Designing a minibinder against a Porphyromonas AAA domain protein

The site on this AAA domain protein from Porphyromonas poses a problem of mixed chemistry. Hydrophobic side chains lie among acidic and polar ones along a helix, with a polar loop beside it, so a binder has to cover the greasy patches without stranding a charge. All structures and binding outcomes here come from computer prediction, and none has been measured in the lab.

Target sequence: MKKIIGLYGLPNTGKTTTLKRLIRLFGEKANGEKPVTIDDYRGKKIVIAPGGDTLGVVKANVKTFKEEKADILVSATRTKGGSQDALKEHAKKIGTDVIWVGKNHSASLHEFINEVQVQELRAFIDLIIDNWDSEPKK

Starting binder: DIIEKIERLLKELSKKYGGNSPVVKAAYRIYRIIAEALKESKDPKDRKEVQELFRRLIDFLKFILKRLDR

This is the structural model for those sequences.
Amino acid sequence: MKKIIGLYGLPNTGKTTTLKRLIRLFGEKANGEKPVTIDDYRGKKIVIAPGGDTLGVVKANVKTFKEEKADILVSATRTKGGSQDALKEHAKKIGTDVIWVGKNHSASLHEFINEVQVQELRAFIDLIIDNWDSEPKK
Amino acid sequence: DIIEKIERLLKELSKKYGGNSPVVKAAYRIYRIIAEALKESKDPKDRKEVQELFRRLIDFLKFILKRLDR
């Protein structure tokens, strides 16, 4: 079953930086705020979308997720409003819930916080993959 | 104590997934990075942010462990 992760937060809290770092952790080049596809991580295709400040941007992220036929979407959003609704609506259509991760911020500790949250997102991805085929066997 | 609680939860997670599991490795890495941030924190605001990171790690570990108990 396809899965969706939303990294939500206020503007300028490091959401974009964190998701660009996640893209690089998986061995790909970030492309500004545009989505990047990880073609194969442990047998799964992942779209990571650093942009998420508006409904229109997040709708485009969902469109890319569908067009790529990806298994996992990681998208930035704002703390509330239409950007989150775009993820929730698509999750409902595919019969899943959004895994929400809130963005932390500190001017003096931003490097540590962003690194922690990159690892949090990786951990959610690994959990999703570890449990991908959890259907009971006879 | 938060540190003791995290260490107990990490042990339990390792027991359930195996120590070489990517989720387990990620959880220990998260813990180590937060611990380093605590050493670098110099004022109450920074310590509050670090404490929130620790608490969120606890919530993450509990969430994973609770799902598996079903």

The binder has 70 residues and meets the site with its second and third helices. Every residue named below with a number above 100 is the target's, and the rest are the binder's. Each variant is compared with the baseline, the best design up to that point.

The first variant combines R29H and L53I. Arg29 lies against the target's Gln119, close to the like charge of Arg122, while Leu53 rests on Asn104 and Val116. The pair is predicted to impair binding. No reliable pose emerges; branching nearer the backbone may fit poorly at position 53, but either swap could be responsible.

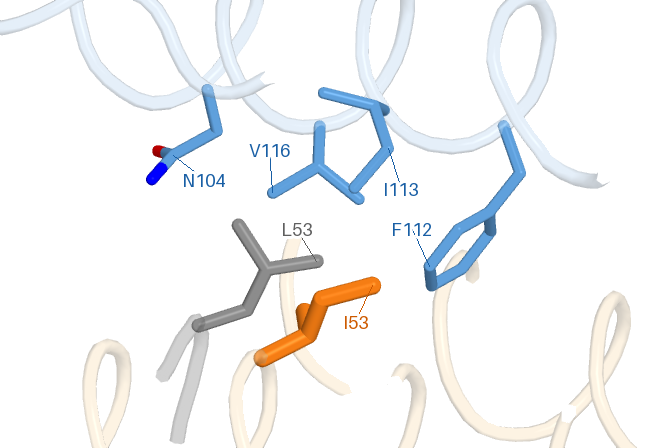
L53I beside Asn104, Phe112, Ile113 and Val116, with the old side chain gray, the new one orange and target residues blue. Only one of the repeated predictions is pictured each time, with dashes for its possible hydrogen bonds; the description keeps to bonds found in a majority of the models.

Next come I30K, D46F and R56H. Ile30 touches Gln119 and Glu120, Asp46 hydrogen-bonds to Ser106 and Ser108, and Arg56 has a hydrogen bond to Asn104 and a salt bridge with Glu120. This variant ranks lower. Its placement is uncertain, plausibly because two polar anchors change at once.

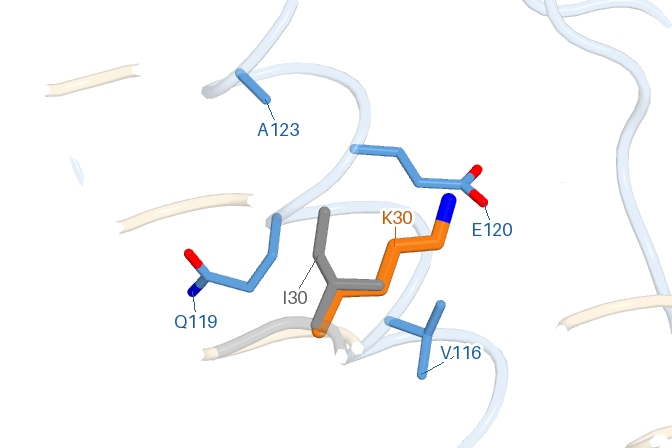
I30K laid onto the earlier design's pose, near Val116, Gln119, Glu120 and Ala123.

S41V alters a loop serine that has no consistent contact with the target. The swap is predicted to be neutral. Valine finds no lasting partner either, and contacts gained and lost elsewhere seem to cancel.

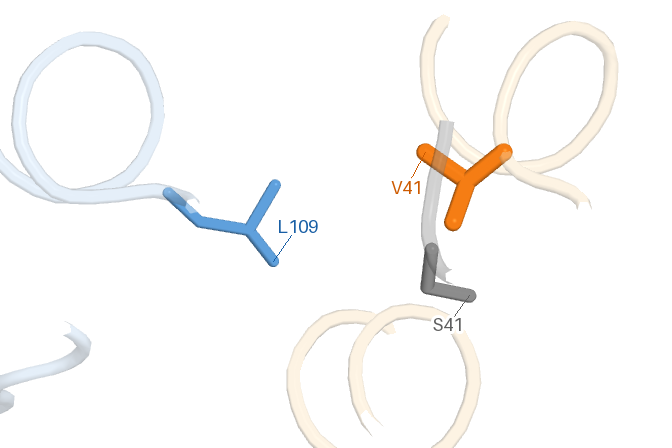
S41V with the target's Leu109.

V23L and A26T lie in the second helix, where Val23 meets Asp126 and Leu127, and Ala26 meets Ala123. Predicted affinity increases, and this variant becomes the baseline. Leu23 now sits on Ala123, Thr26 spans Gln119 and Ala123, and Arg29 is no longer close to Arg122. Slightly larger side chains probably fill the space around the small alanine, though their shares cannot be separated.

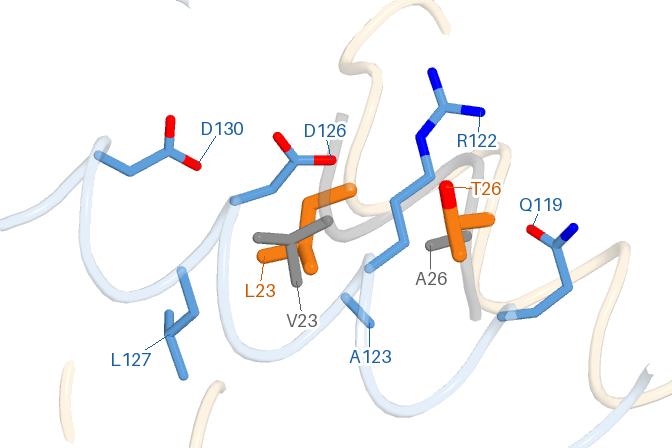
V23L and A26T among Gln119, Arg122, Ala123, Asp126 and Leu127.

Another variant brings together I30V, S41R and F60Y. Ile30 contacts Gln119, Ser41 grazes Leu109, and Phe60 lies on Ala123 and Phe124. It ranks far lower, with no dependable pose. Trimming Ile30 may leave a gap, and tyrosine may push a hydroxyl into a nonpolar patch.

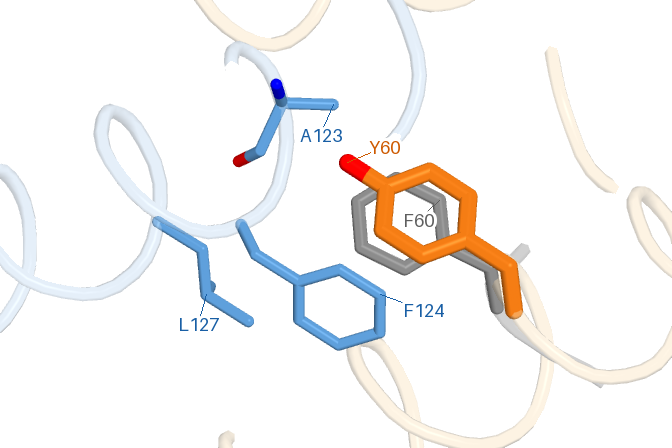
F60Y facing Ala123, Phe124 and Leu127.

R29Y, I30T and R56Q follow. In this baseline Arg29 pairs with Glu115 and, like Ile30, touches Gln119, while Arg56 holds Asn104 and Glu120. The combination is predicted to be strongly deleterious. The complex cannot be modelled with confidence, perhaps because glutamine lacks the charge to pair with Glu120 and threonine offers less nonpolar surface.

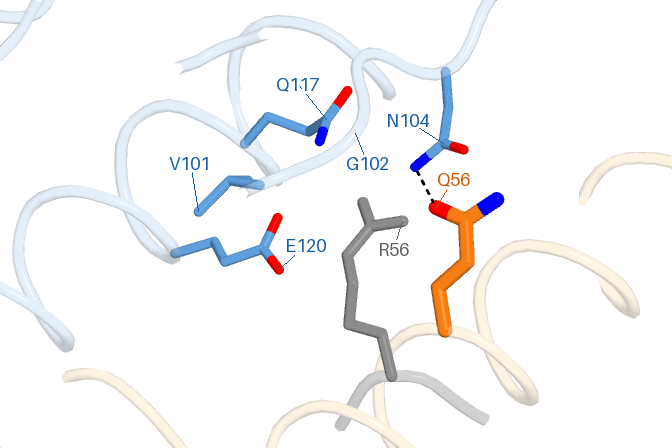
R56Q near Gly102, Asn104, Gln117 and Glu120.

R55E reverses a charge on the third helix, at an arginine without a regular target partner. The modelled interface improves, and the swap joins the baseline. Glu55 has no steady contact either, but elsewhere Tyr17 settles against Asp130 and Leu23 against Asp126. The effect appears indirect, and the contacts do not reveal its cause.

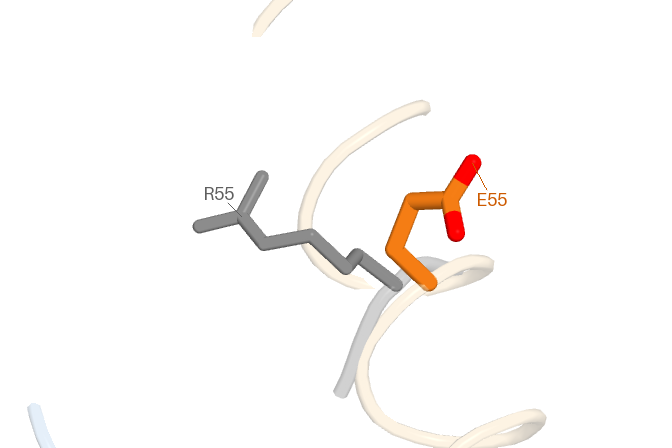
R55E, with no target residue close enough to draw.

Y17D, I33F and F60Q are made together. Tyr17 hydrogen-bonds to Asp130, Ile33 nestles among Phe112, Glu115 and Val116, and Phe60 covers Ala123, Phe124 and Leu127. Predicted affinity decreases sharply, and no credible pose is found. Aspartate could repel Asp130, a ring could crowd position 33, and glutamine would be a poor cover for a hydrophobic patch.

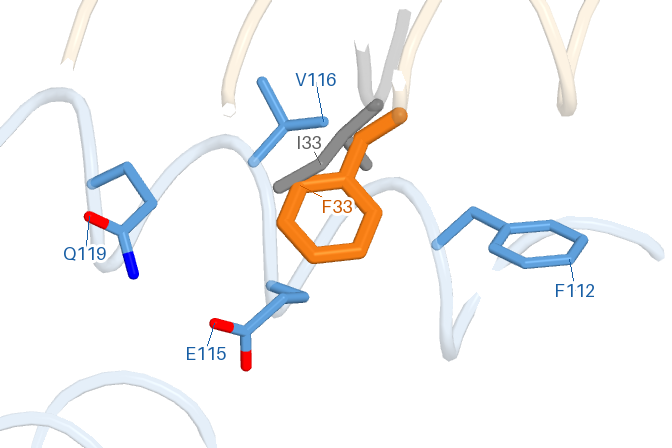
I33F beside Phe112, Glu115, Val116 and Gln119.

I33R, L53R and F60Y replace Ile33 and Leu53, which both contact Val116, along with Phe60 over Phe124 and its neighbors. The variant ranks far below the baseline. Its binding mode is unresolved, though burying charges around a valine is likely to be costly.

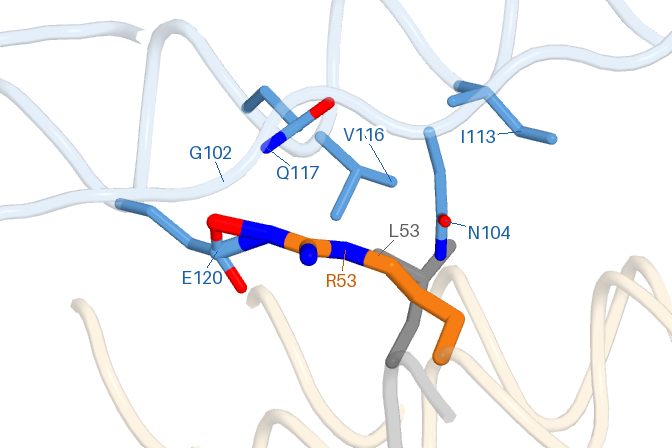
L53R among Asn104, Ile113, Val116, Gln117 and Glu120.

E36M changes a glutamate that leans on the target's Phe112. The ranking hardly moves, so the baseline stays. Methionine leans on the same ring, suggesting that either side chain supplies enough carbon surface.

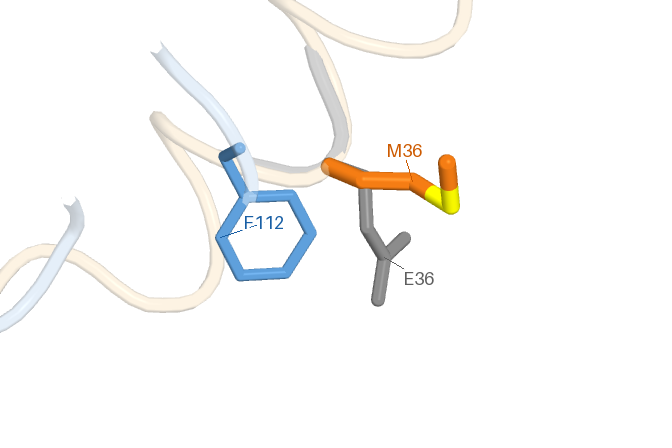
E36M next to Phe112.

A27Q, R29L and I34L all fall in the second helix. Ala27 has no stable target contact, Arg29 lies along Gln119, and Ile34 touches Val116. The set is predicted to be beneficial and is carried forward. Both leucines keep their predecessors' partners, and Gln27 just brushes Ala123. Elsewhere Thr26 gains a hydrogen bond to Arg122, Leu53 reaches Ile113, and Arg56 bonds to the backbone of Gly102. The helices may seat more closely, but no single swap can take the credit.

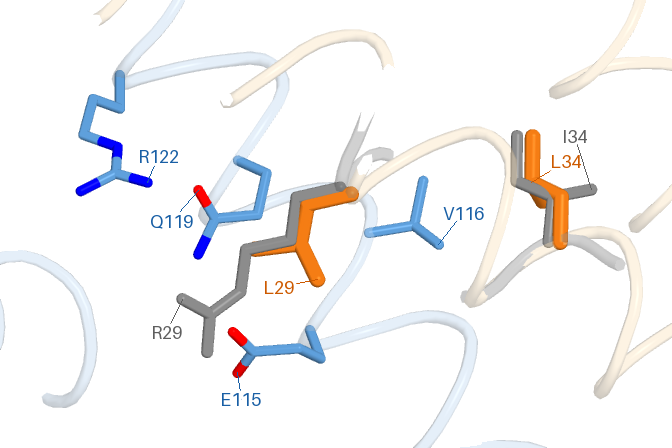
R29L and I34L facing Glu115, Val116, Gln119 and Arg122.

I33M is paired with V50I. Ile33 sits against Phe112, Glu115 and Val116, while Val50 only skims Leu109. The modelled interface deteriorates. Met33 keeps the same neighbors and Ile50 makes fuller contact with Leu109, but Glu36 and Glu40 leave Phe112, and Tyr17 loses its hydrogen bond to Asp130. These losses may outweigh the added packing.

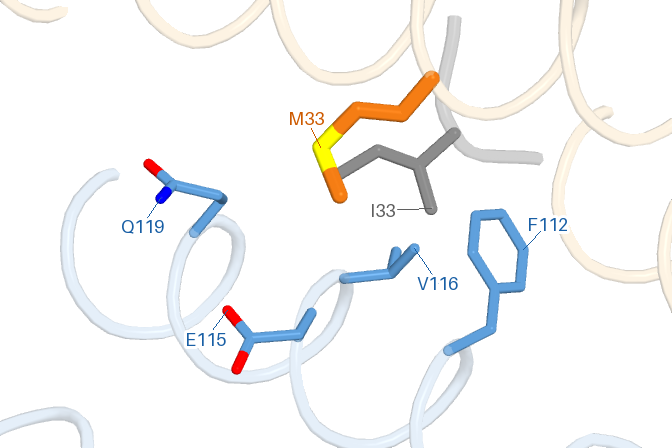
I33M with Phe112, Glu115, Val116 and Gln119.

Q27R, E49K and F63Y come next. Gln27 is at the edge of Ala123, Glu49 hydrogen-bonds to Asn104 and touches His105, and Phe63 rests on Leu127. Together they are predicted to impair binding severely, leaving no trustworthy pose. One possible cause is that lysine cannot accept a hydrogen bond from Asn104 as glutamate can.

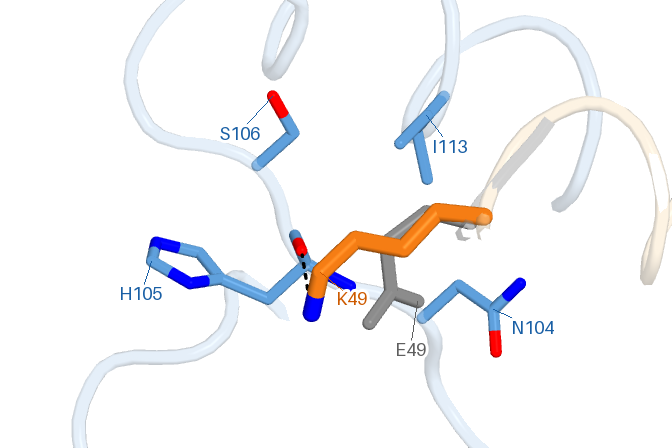
E49K near Asn104, His105, Ser106 and Ile113.

R67L replaces an arginine that forms a salt bridge with the target's Glu135. Predicted affinity is essentially unchanged, and the swap is not kept. Leucine lies on Leu127 instead, apparently trading the ion pair for a hydrophobic contact of similar worth.

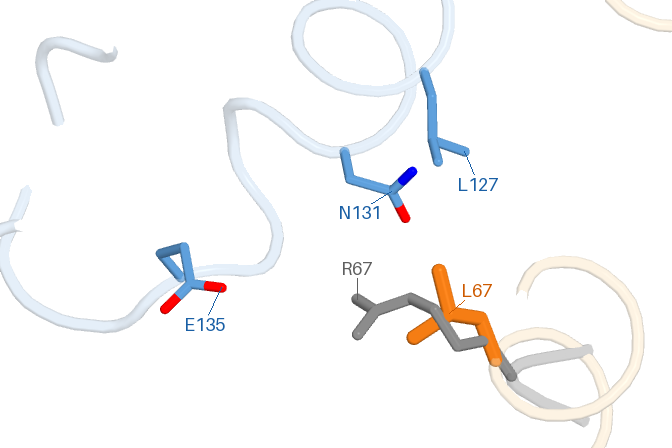
R67L with Leu127, Asn131 and Glu135.

I33M is also made alone, again replacing the isoleucine that meets Phe112, Glu115 and Val116. It ranks far lower than the baseline. Methionine touches the same residues, yet Glu36 and Glu40 once more come off Phe112. The compact, branched isoleucine probably seats this end of the helix better than a flexible chain does, and V50I seems to have softened the damage earlier.

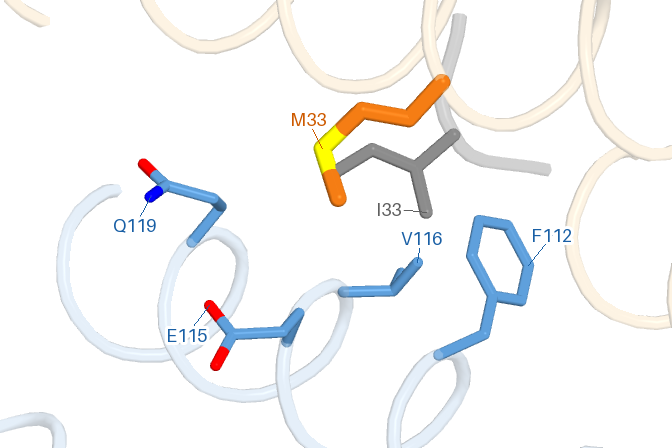
I33M on its own among Phe112, Glu115, Val116 and Gln119.

L23I, L34F and F60G act on Leu23 at Ala123 and Asp126, Leu34 at Val116, and Phe60 at Ala123, Phe124 and Leu127. Predicted affinity drops steeply, and the binder cannot be placed with confidence. Glycine removes a large hydrophobic surface and tends to weaken helices, although the other swaps may contribute.

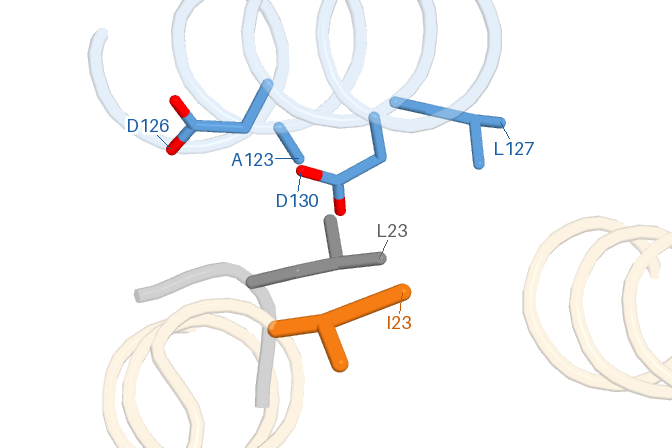
L23I laid onto the earlier design's pose, near Ala123, Asp126, Leu127 and Asp130.

P44E changes a proline early in the third helix that makes no lasting target contact. It is predicted to be neutral and is not adopted. Glutamate also stays clear of the target, which likely explains the indifference.

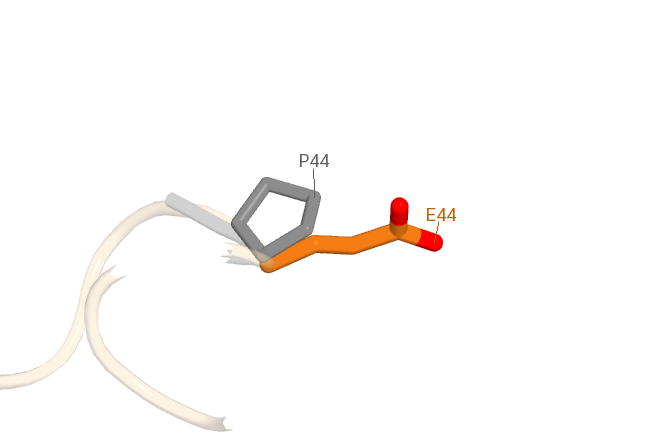
P44E, with no target residue near enough to draw.

The best design overall carries V23L, A26T, A27Q, R29L, I34L and R55E. It ranks far higher than the starting binder, and its interface is predicted with confidence.

Final binder: DIIEKIERLLKELSKKYGGNSPLVKTQYLIYRILAEALKESKDPKDRKEVQELFERLIDFLKFILKRLDR

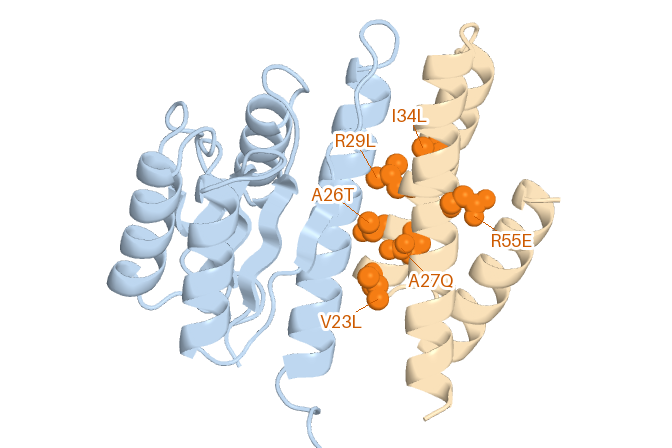
The whole final complex, with the target pale blue, the binder pale orange and side chains that differ from the start as orange spheres.

The predictions favor closely fitted nonpolar side chains along the target's helix. Ile33, Leu34 and Leu53 surround Val116, with Ile33 also on Phe112, and Leu29 and Ile30 lie against Gln119. Leu23 and Thr26 cover Ala123, Phe60 spans Ala123, Phe124 and Leu127, and Phe63 and Ile64 add to the cover on Leu127. Around this core the favored designs keep polar partners: Asp46 for Ser106 and Ser108, Glu49 and Glu52 for Asn104, Arg56 for Gly102, Asn104 and Glu120, and Tyr17 for Asp130. Positions 36, 41, 44 and 67 each tolerate the single swap tried, and glutamate is favored over arginine at position 55.

The clearest thing to avoid is methionine at position 33, where even a conservative swap lowers predicted affinity. Every variant that changes Ile30, Leu53, Arg56 or Phe60 also ranks lower, as do those that replace Tyr17, Asp46 or Glu49. Those swaps all come in combinations, so the case against each is less certain, but the predictions favor keeping charges and extra hydroxyls out of the core and leaving the polar anchors intact.